Target, an HNH nuclease domain-containing protein: MEKHTKVYTEYFPSHSGFYHCEICHCQATEIHHIIRRSEFGSKTKDQQDKIENLIALCRTCHEKAHANIFTKEFLTETHQKTMKIYES

Starting minibinder: MSQVARDIIEMLAEMEQLKEQAMQEMREAEEAGDEEALEDAKADYRMIKDYMEFLLEQLRELLQ

Modelled complex:
């Protein structure tokens, strides 16, 4: 299991053995970096796998995020809503 | 009502539509005799229902 996927699964409990896309709520297939790994400098590389930068997405939403149809700001706001639900 | 509670209610409304779509897919698979499509639709239905139950529990805790 990749490091960032482990970070996500340790933070969020799964539901029925699955994770849900944080945008459309269907089954997630990918843990996506909101700020891409290549965008971190040598002094900030440890931040790339922090939970605040990791969002669960289905294949379709992952493709839209990769194509910049979903902005980083939208992904960040969406993921903050998810985090607040689990903090309640 | 908190913004988190409003977000949950919106999510539940969206997931209700996903649940109805899974139920329709189950009916169509039964009519076609497509056992693989039926099992896939059943799995989708269970996944949706379980997450909605989690969200309802979170909502209840927010509303007392």
């Amino acid at each position: 299991m990749e490091k960032h996927t482990k970070v996500y699964t340790e933070y969020f409990p799964s539901h029925s053995g699955f994770y849900h896309c944080e945008i459309c709520h269907c089954q997630a297939t990918e843990i996506h970096h909101i700020i891409r790994r290549s965008e971190f400098g040598s002094k900030t590389k440890d931040q790339q796998d922090k939970i605040e930068n990791l969002i669960a997405l289905c294949r379709t939403c992952h493709e839209k995020a990769h194509a910049n149809i979903f902005t980083k700001e939208f992904l960040t706001e969406t993921h903050q809503k998810t985090m607040k639900i689990y903090e309640s | 009502m908190s913004q988190v509670a409003r977000d949950i209610i919106e999510m539940l409304a969206e997931m209700e539509q996903l649940k109805e779509q899974a139920m329709q897919e189950m009916r169509e698979a039964e009519e076609a005799g497509d056992e693989e499509a039926l099992e896939d639709a059943k799995a989708d239905y269970r996944m949706i229902k379980d997450y909605m139950e989690f969200l309802l529990e979170q909502l209840r805790e927010l509303l007392q």

Every structure and effect on binding reported here came from computation, with no experimental measurement.

## Candidate 1

Versus the starting design, the first incumbent, the M11->A variant was predicted to be the weaker binder and was dropped. M11, on the binder's first helix, had packed against target H25 and I85. Alanine probably left a gap there, although the variant could not be placed reliably on the target.

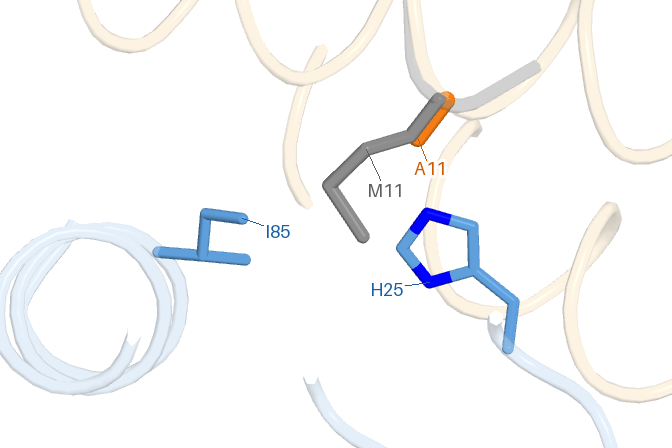
M11->A overlaid on the earlier pose near target H25 and I85, with the old side chain gray, the new one orange and target residues blue. In every panel, a dashed line is a polar contact in that particular model; some don't hold up in repeat predictions, and the text doesn't count them.

## Candidate 2

The binder with M11->A, M15->V and Q58->K was expected to bind far more avidly than the incumbent, and all three mutations were carried forward. A11 only grazed target H25, while V15 preserved methionine's contact with it. On the second helix, Q58 had scarcely reached target I85 and S88, whereas K58 hydrogen-bonded to the backbone of target Y86 and S88. Binder L18 also gained packing against target C26, and binder Y51 against target H25. Lysine's long reach and charged amine plausibly suited the backbone oxygens at the target's C-terminal end, but this candidate did not isolate its contribution.

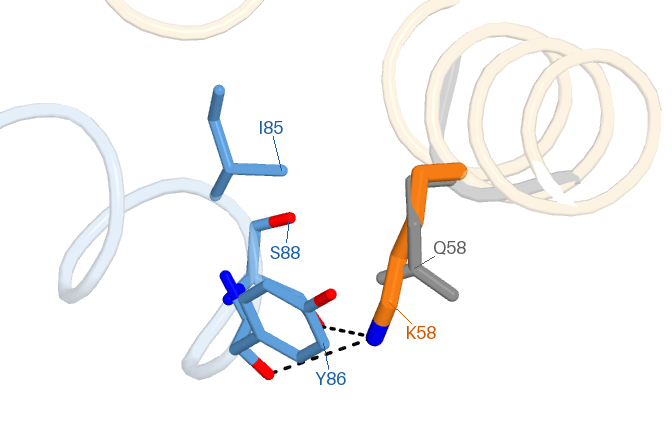
Q58->K beside target I85, Y86 and S88.

## Candidate 3

Following Y51->L, predicted affinity fell sharply relative to the incumbent. Y51, on the second helix, had rested against target H15, H20 and H25. The leucine variant had no dependable binding mode, suggesting that these histidines needed a larger, flatter partner.

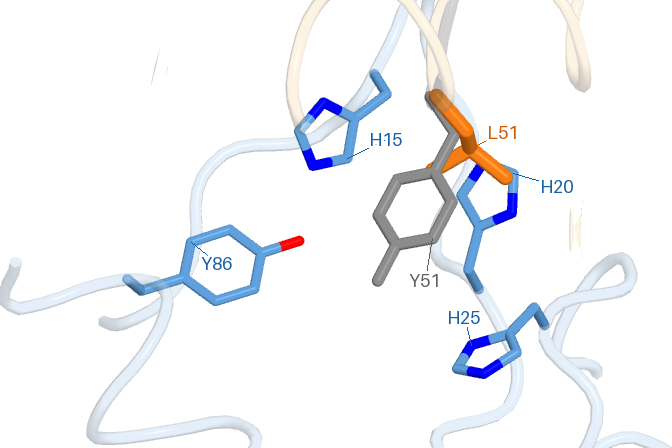
Y51->L overlaid on the earlier pose, with target H15, H20, H25 and Y86.

## Candidate 4

The variant combining L18->N, Y51->Q and F54->K was predicted to associate much less readily than the incumbent. L18 had contacted target H25 and C26, Y51 the three target histidines, and F54 target H15 and Y86. Polar replacements probably stripped packing surface from both helices, and no convincing complex emerged.

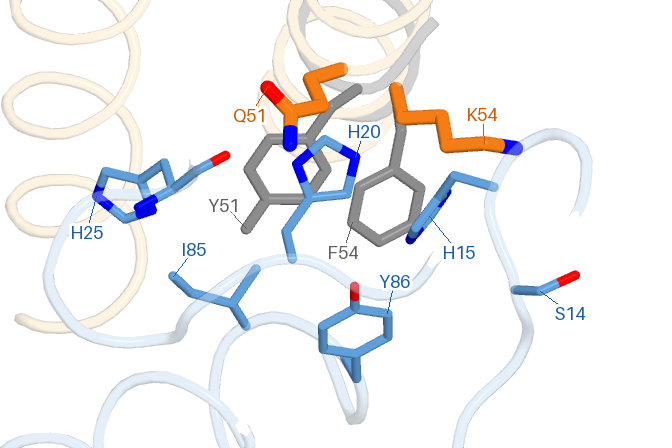
Y51->Q and F54->K overlaid on the earlier pose, with target S14, H15, H20, H25, I85 and Y86.

## Candidate 5

With I9->E, the binder appeared in the model to bind about as tightly as the incumbent, which was retained. Neither residue at this first-helix position made steady contact with the target, which probably explained why the added charge was tolerated.

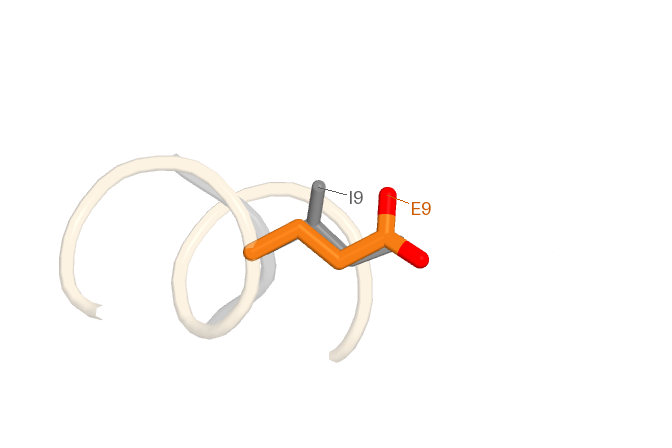
I9->E, with no target residue close enough to draw.

## Candidate 6

The computed affinity of the D7->Q, I8->V and K58->Q variant was far below the incumbent's. D7 had lain against target K81 and I8 against target I85, while K58 had bonded to the target backbone. The variant's placement was uncertain, and the loss of either charge or the shorter side chain at position 8 could have contributed.

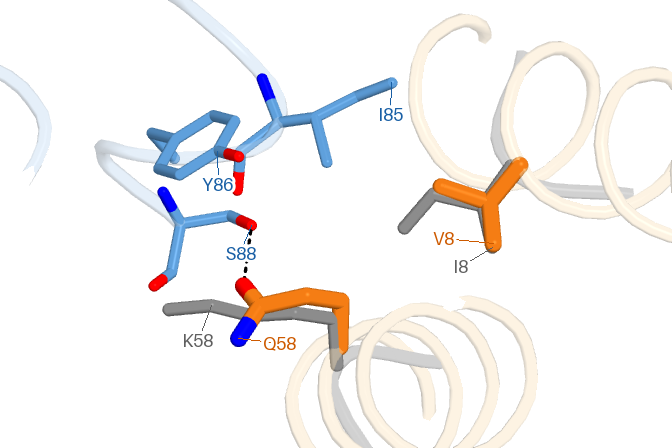
K58->Q and I8->V with target I85, Y86 and S88.

## Candidate 7

Versus the incumbent, the I8->A, A11->E and F54->Y variant was predicted to be a much weaker binder. No reliable bound structure was obtained. Alanine may have given up packing on target I85, glutamate may have crowded target H25, and the added hydroxyl may have fitted poorly where F54 had met target H15 and Y86. These effects could not be separated.

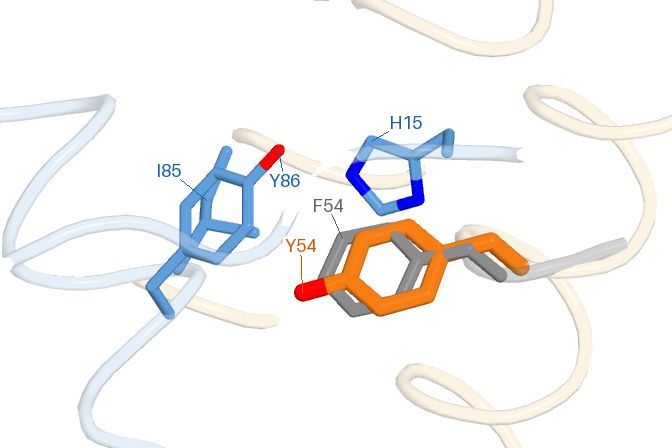
F54->Y overlaid on the earlier pose, with target H15, I85 and Y86.

## Candidate 8

The binder with E10->Q, M47->D and K58->E was expected to bind far less avidly than the incumbent. E10 had made no lasting target contact, but M47, on the second helix, had packed against target F18, H20 and Q27. The new contacts were unresolved. Aspartate may have been costly to bury, and glutamate could not have donated lysine's hydrogen bonds to the target backbone.

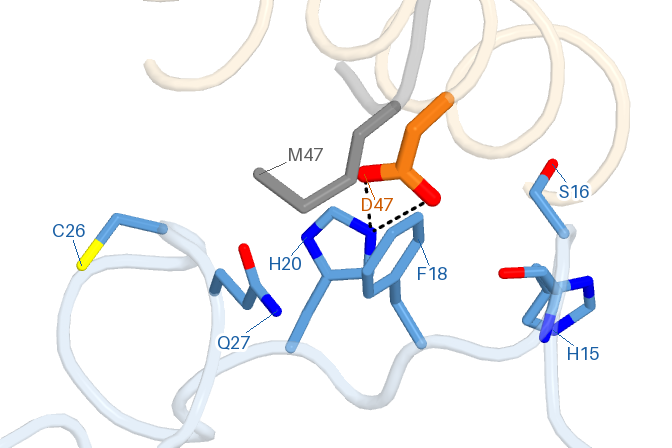
M47->D with target H15, S16, F18, H20, C26 and Q27.

## Candidate 9

After F54->L, modelled affinity dropped steeply from that of the incumbent. F54 had sat against target H15 and Y86, and the variant could not be positioned with confidence. Because leucine is also hydrophobic, the result suggested that the ring's size and shape mattered beside these aromatic residues.

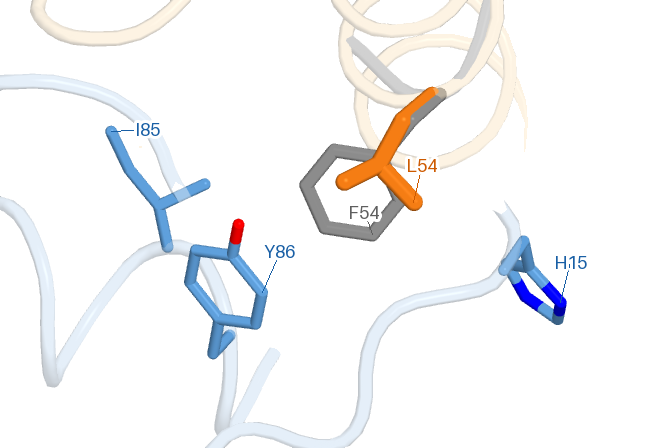
F54->L with target H15, I85 and Y86.

## Candidate 10

The L18->F, M47->L and K58->L variant was predicted to associate far less readily than the incumbent. It put a bulkier residue by target H25 and C26 and a branched one by target F18 and H20, and removed the amine that had bonded to the target backbone. Any of these could have accounted for the lack of a well-defined complex.

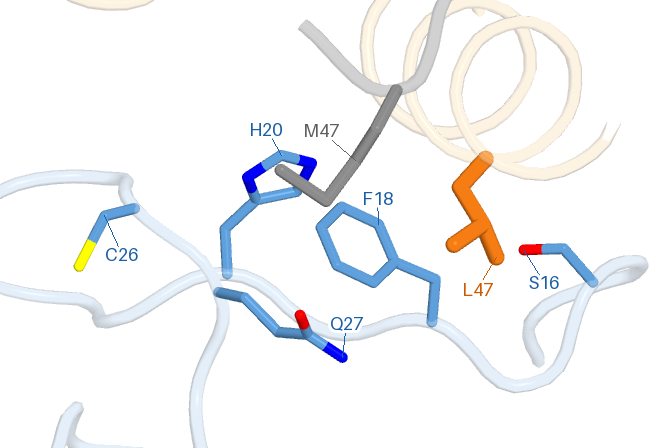
M47->L with target S16, F18, H20, C26 and Q27.

## Candidate 11

With D50->L, the binder was modelled as binding much less tightly than the incumbent. D50, on the second helix, had hydrogen-bonded to target S16. Leucine merely packed against that serine, and binder Y51 lost its contact with target H15. The polar bond probably helped to seat the helix against this target loop.

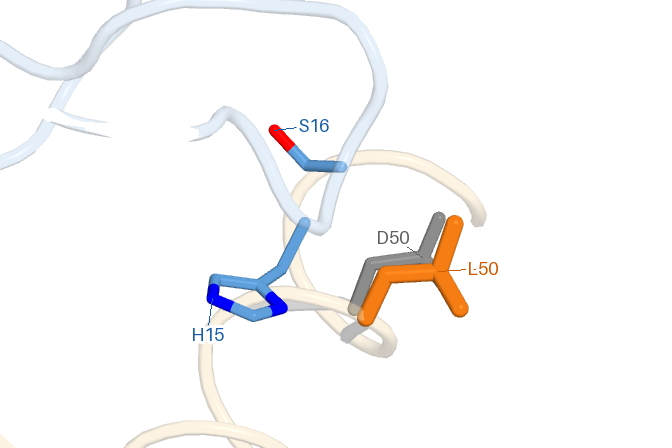
D50->L with target H15 and S16.

## Candidate 12

The predicted affinity of the V15->Y, L18->N and L55->I variant was much lower than the incumbent's. V15 and L18 had both covered target H25, with L18 also reaching target C26, while L55 had only brushed target I85. Crowding by tyrosine or lost nonpolar contact at position 18 was plausible, but no trustworthy pose was available to distinguish them.

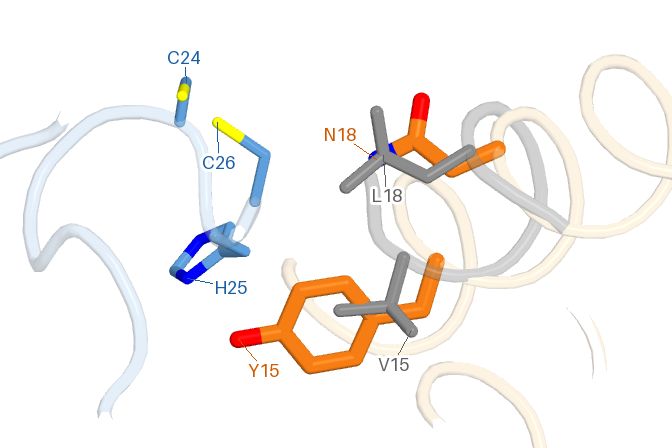
L18->N and V15->Y overlaid on the earlier pose, with target C24, H25 and C26.

## Candidate 13

Against the incumbent, the K58->V variant was computed to be by far the weaker binder. Short, nonpolar valine could not reproduce lysine's bonds to the backbone of target Y86 and S88, and the binding geometry became uncertain. This single mutation supported an anchoring role for K58.

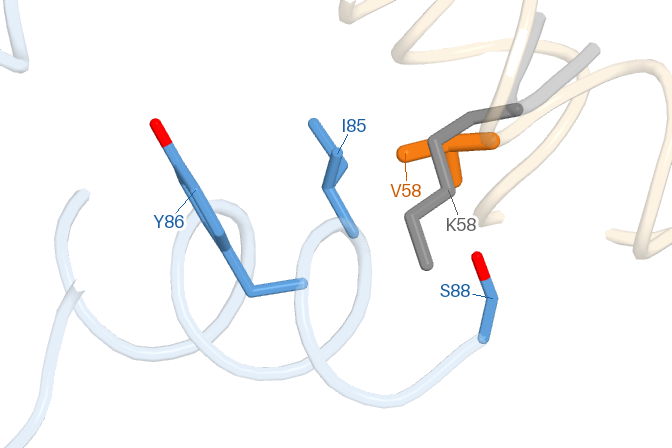
K58->V overlaid on the earlier pose, with target I85, Y86 and S88.

## Candidate 14

The binder with M47->S was expected to bind far more avidly than the incumbent, and replaced it. Methionine had packed against target F18, H20 and Q27. Serine kept the F18 contact and hydrogen-bonded to target H20 and the backbone of target H15. Binder A43 also gained contact with target F18, and binder Y51 a hydrogen bond to target H25. The small hydroxyl side chain probably let the helix settle closer while satisfying polar groups in the target loop.

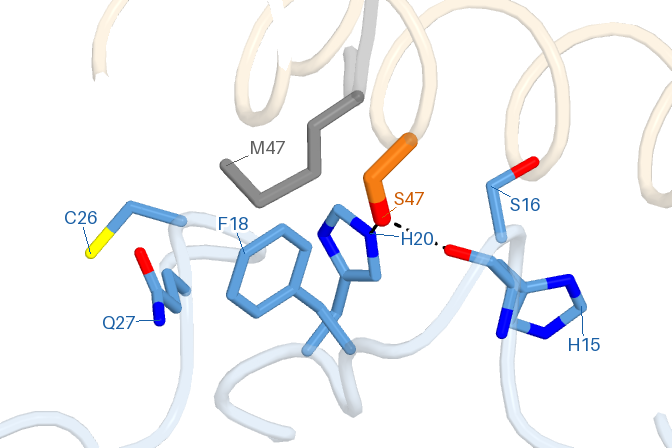
M47->S with target H15, S16, F18, H20, C26 and Q27.

## Candidate 15

Following E14->K, R46->P and E61->R, predicted affinity decreased relative to the new incumbent. K14 still packed against target H25 and P46 still skimmed target S16, while R61 lost a marginal contact with target S88. Binder S47 and D50 lost their bonds to the backbone of target H15 and S16, respectively, and binder A43 left target F18. New bonds from S47 to target H20 and Q27, and packing of binder K58 on target Y86, apparently did not compensate. Proline may have distorted the second helix, although it was not tested alone.

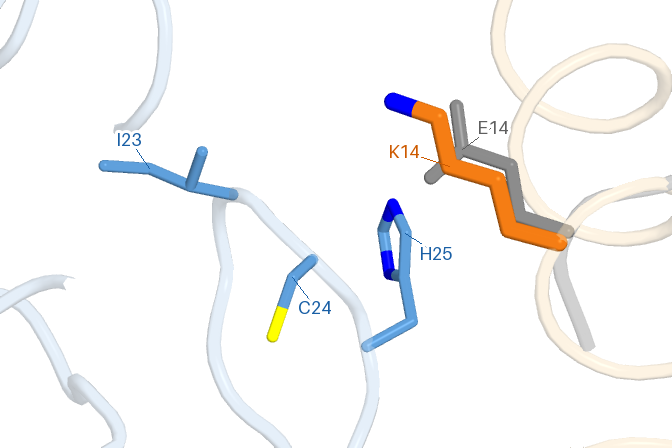
E14->K with target I23, C24 and H25.

## Candidate 16

The V4->L, V15->L and A43->F variant was predicted to associate less readily than the incumbent. Each larger residue kept its target partners: K84 and I85 for position 4, H25 for position 15, and F18 for position 43. Binder D7 gained a salt bridge to target K81, but binder Y51 lost both its hydrogen bond and packing with target H25, and binder L62 left target S88. The combined bulk may have shifted the helices.

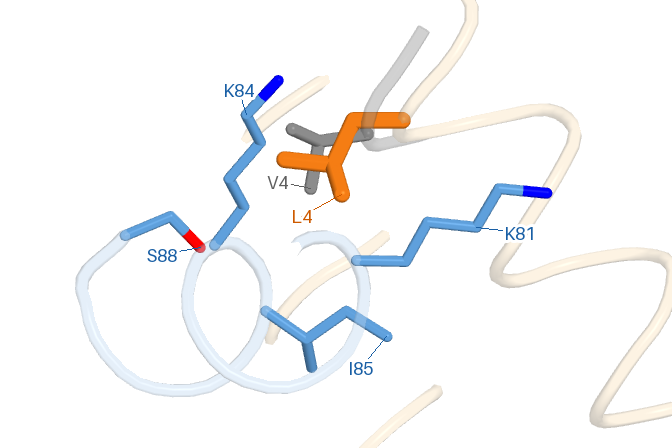
V4->L with target K81, K84, I85 and S88.

## Candidate 17

With Y51->H, the binder appeared in the model to bind far less tightly than the incumbent. Tyrosine had packed among target H15, H20 and H25 and hydrogen-bonded to the last. Histidine, though aromatic and polar, was probably too short to do both, and no credible bound arrangement was found.

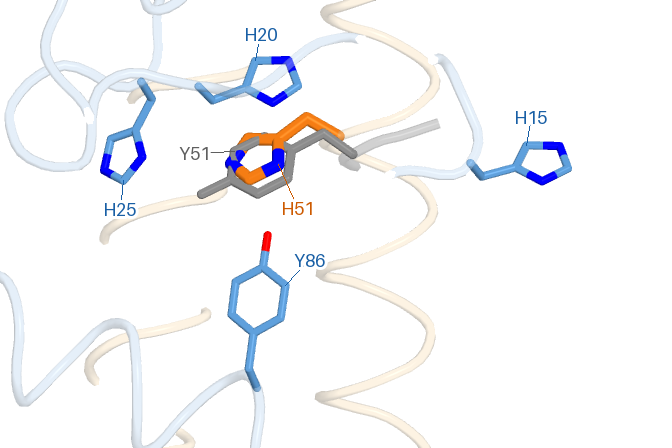
Y51->H with target H15, H20, H25 and Y86.

## Candidate 18

The E61->D variant's computed affinity was about the same as the incumbent's, and the mutation was not kept. E61, near the end of the second helix, had made only glancing contact with target S88. The shorter aspartate lost this at little apparent cost.

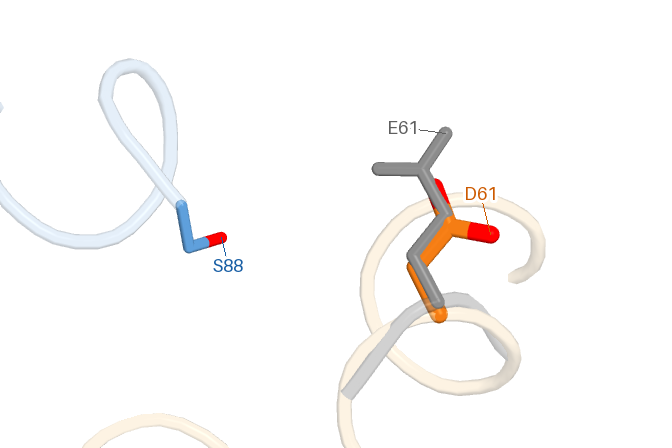
E61->D with target S88.

## Final design and target preferences

Candidate 14 was the overall best. It carried M11->A, M15->V, M47->S and Q58->K and was predicted to bind far more strongly than the starting design, with a confidently modelled interface.

Final sequence: MSQVARDIIEALAEVEQLKEQAMQEMREAEEAGDEEALEDAKADYRSIKDYMEFLLEKLRELLQ

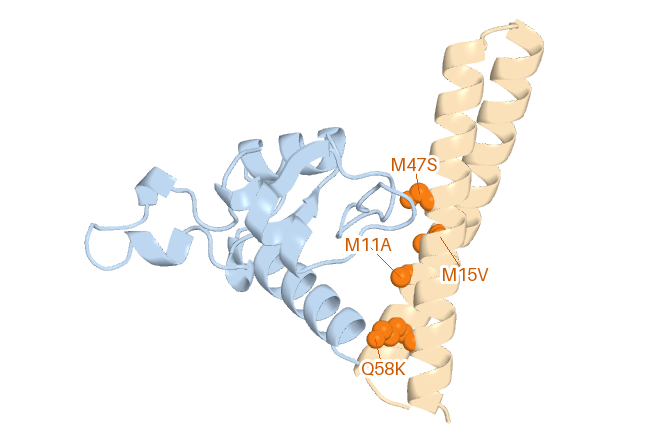
The final complex, with the target pale blue, the binder pale orange and side chains that differ from the start as orange spheres.

The predictions favored a second helix with an aromatic center flanked by hydrogen-bonding residues. Tyrosine at 51 suited target H15, H20 and H25, and phenylalanine at 54 suited target H15 and Y86. Around them, a small serine at 47 bonded to target H15 and H20, aspartate at 50 to target S16, and lysine at 58 to the backbone of target S88. The first helix supplied mostly nonpolar packing, with V4 and I8 on target I85 and A11, V15 and L18 around target H25, although its requirements were less well isolated.

The predictions disfavored aliphatic replacements at binder positions 50, 51, 54 and 58, histidine at 51, and alanine at 11 without its accompanying mutations. Combinations that enlarged positions 4, 15 and 43 or included a helical proline also fared worse. Positions 9 and 61, which made little or no target contact, tolerated the acidic replacements tried.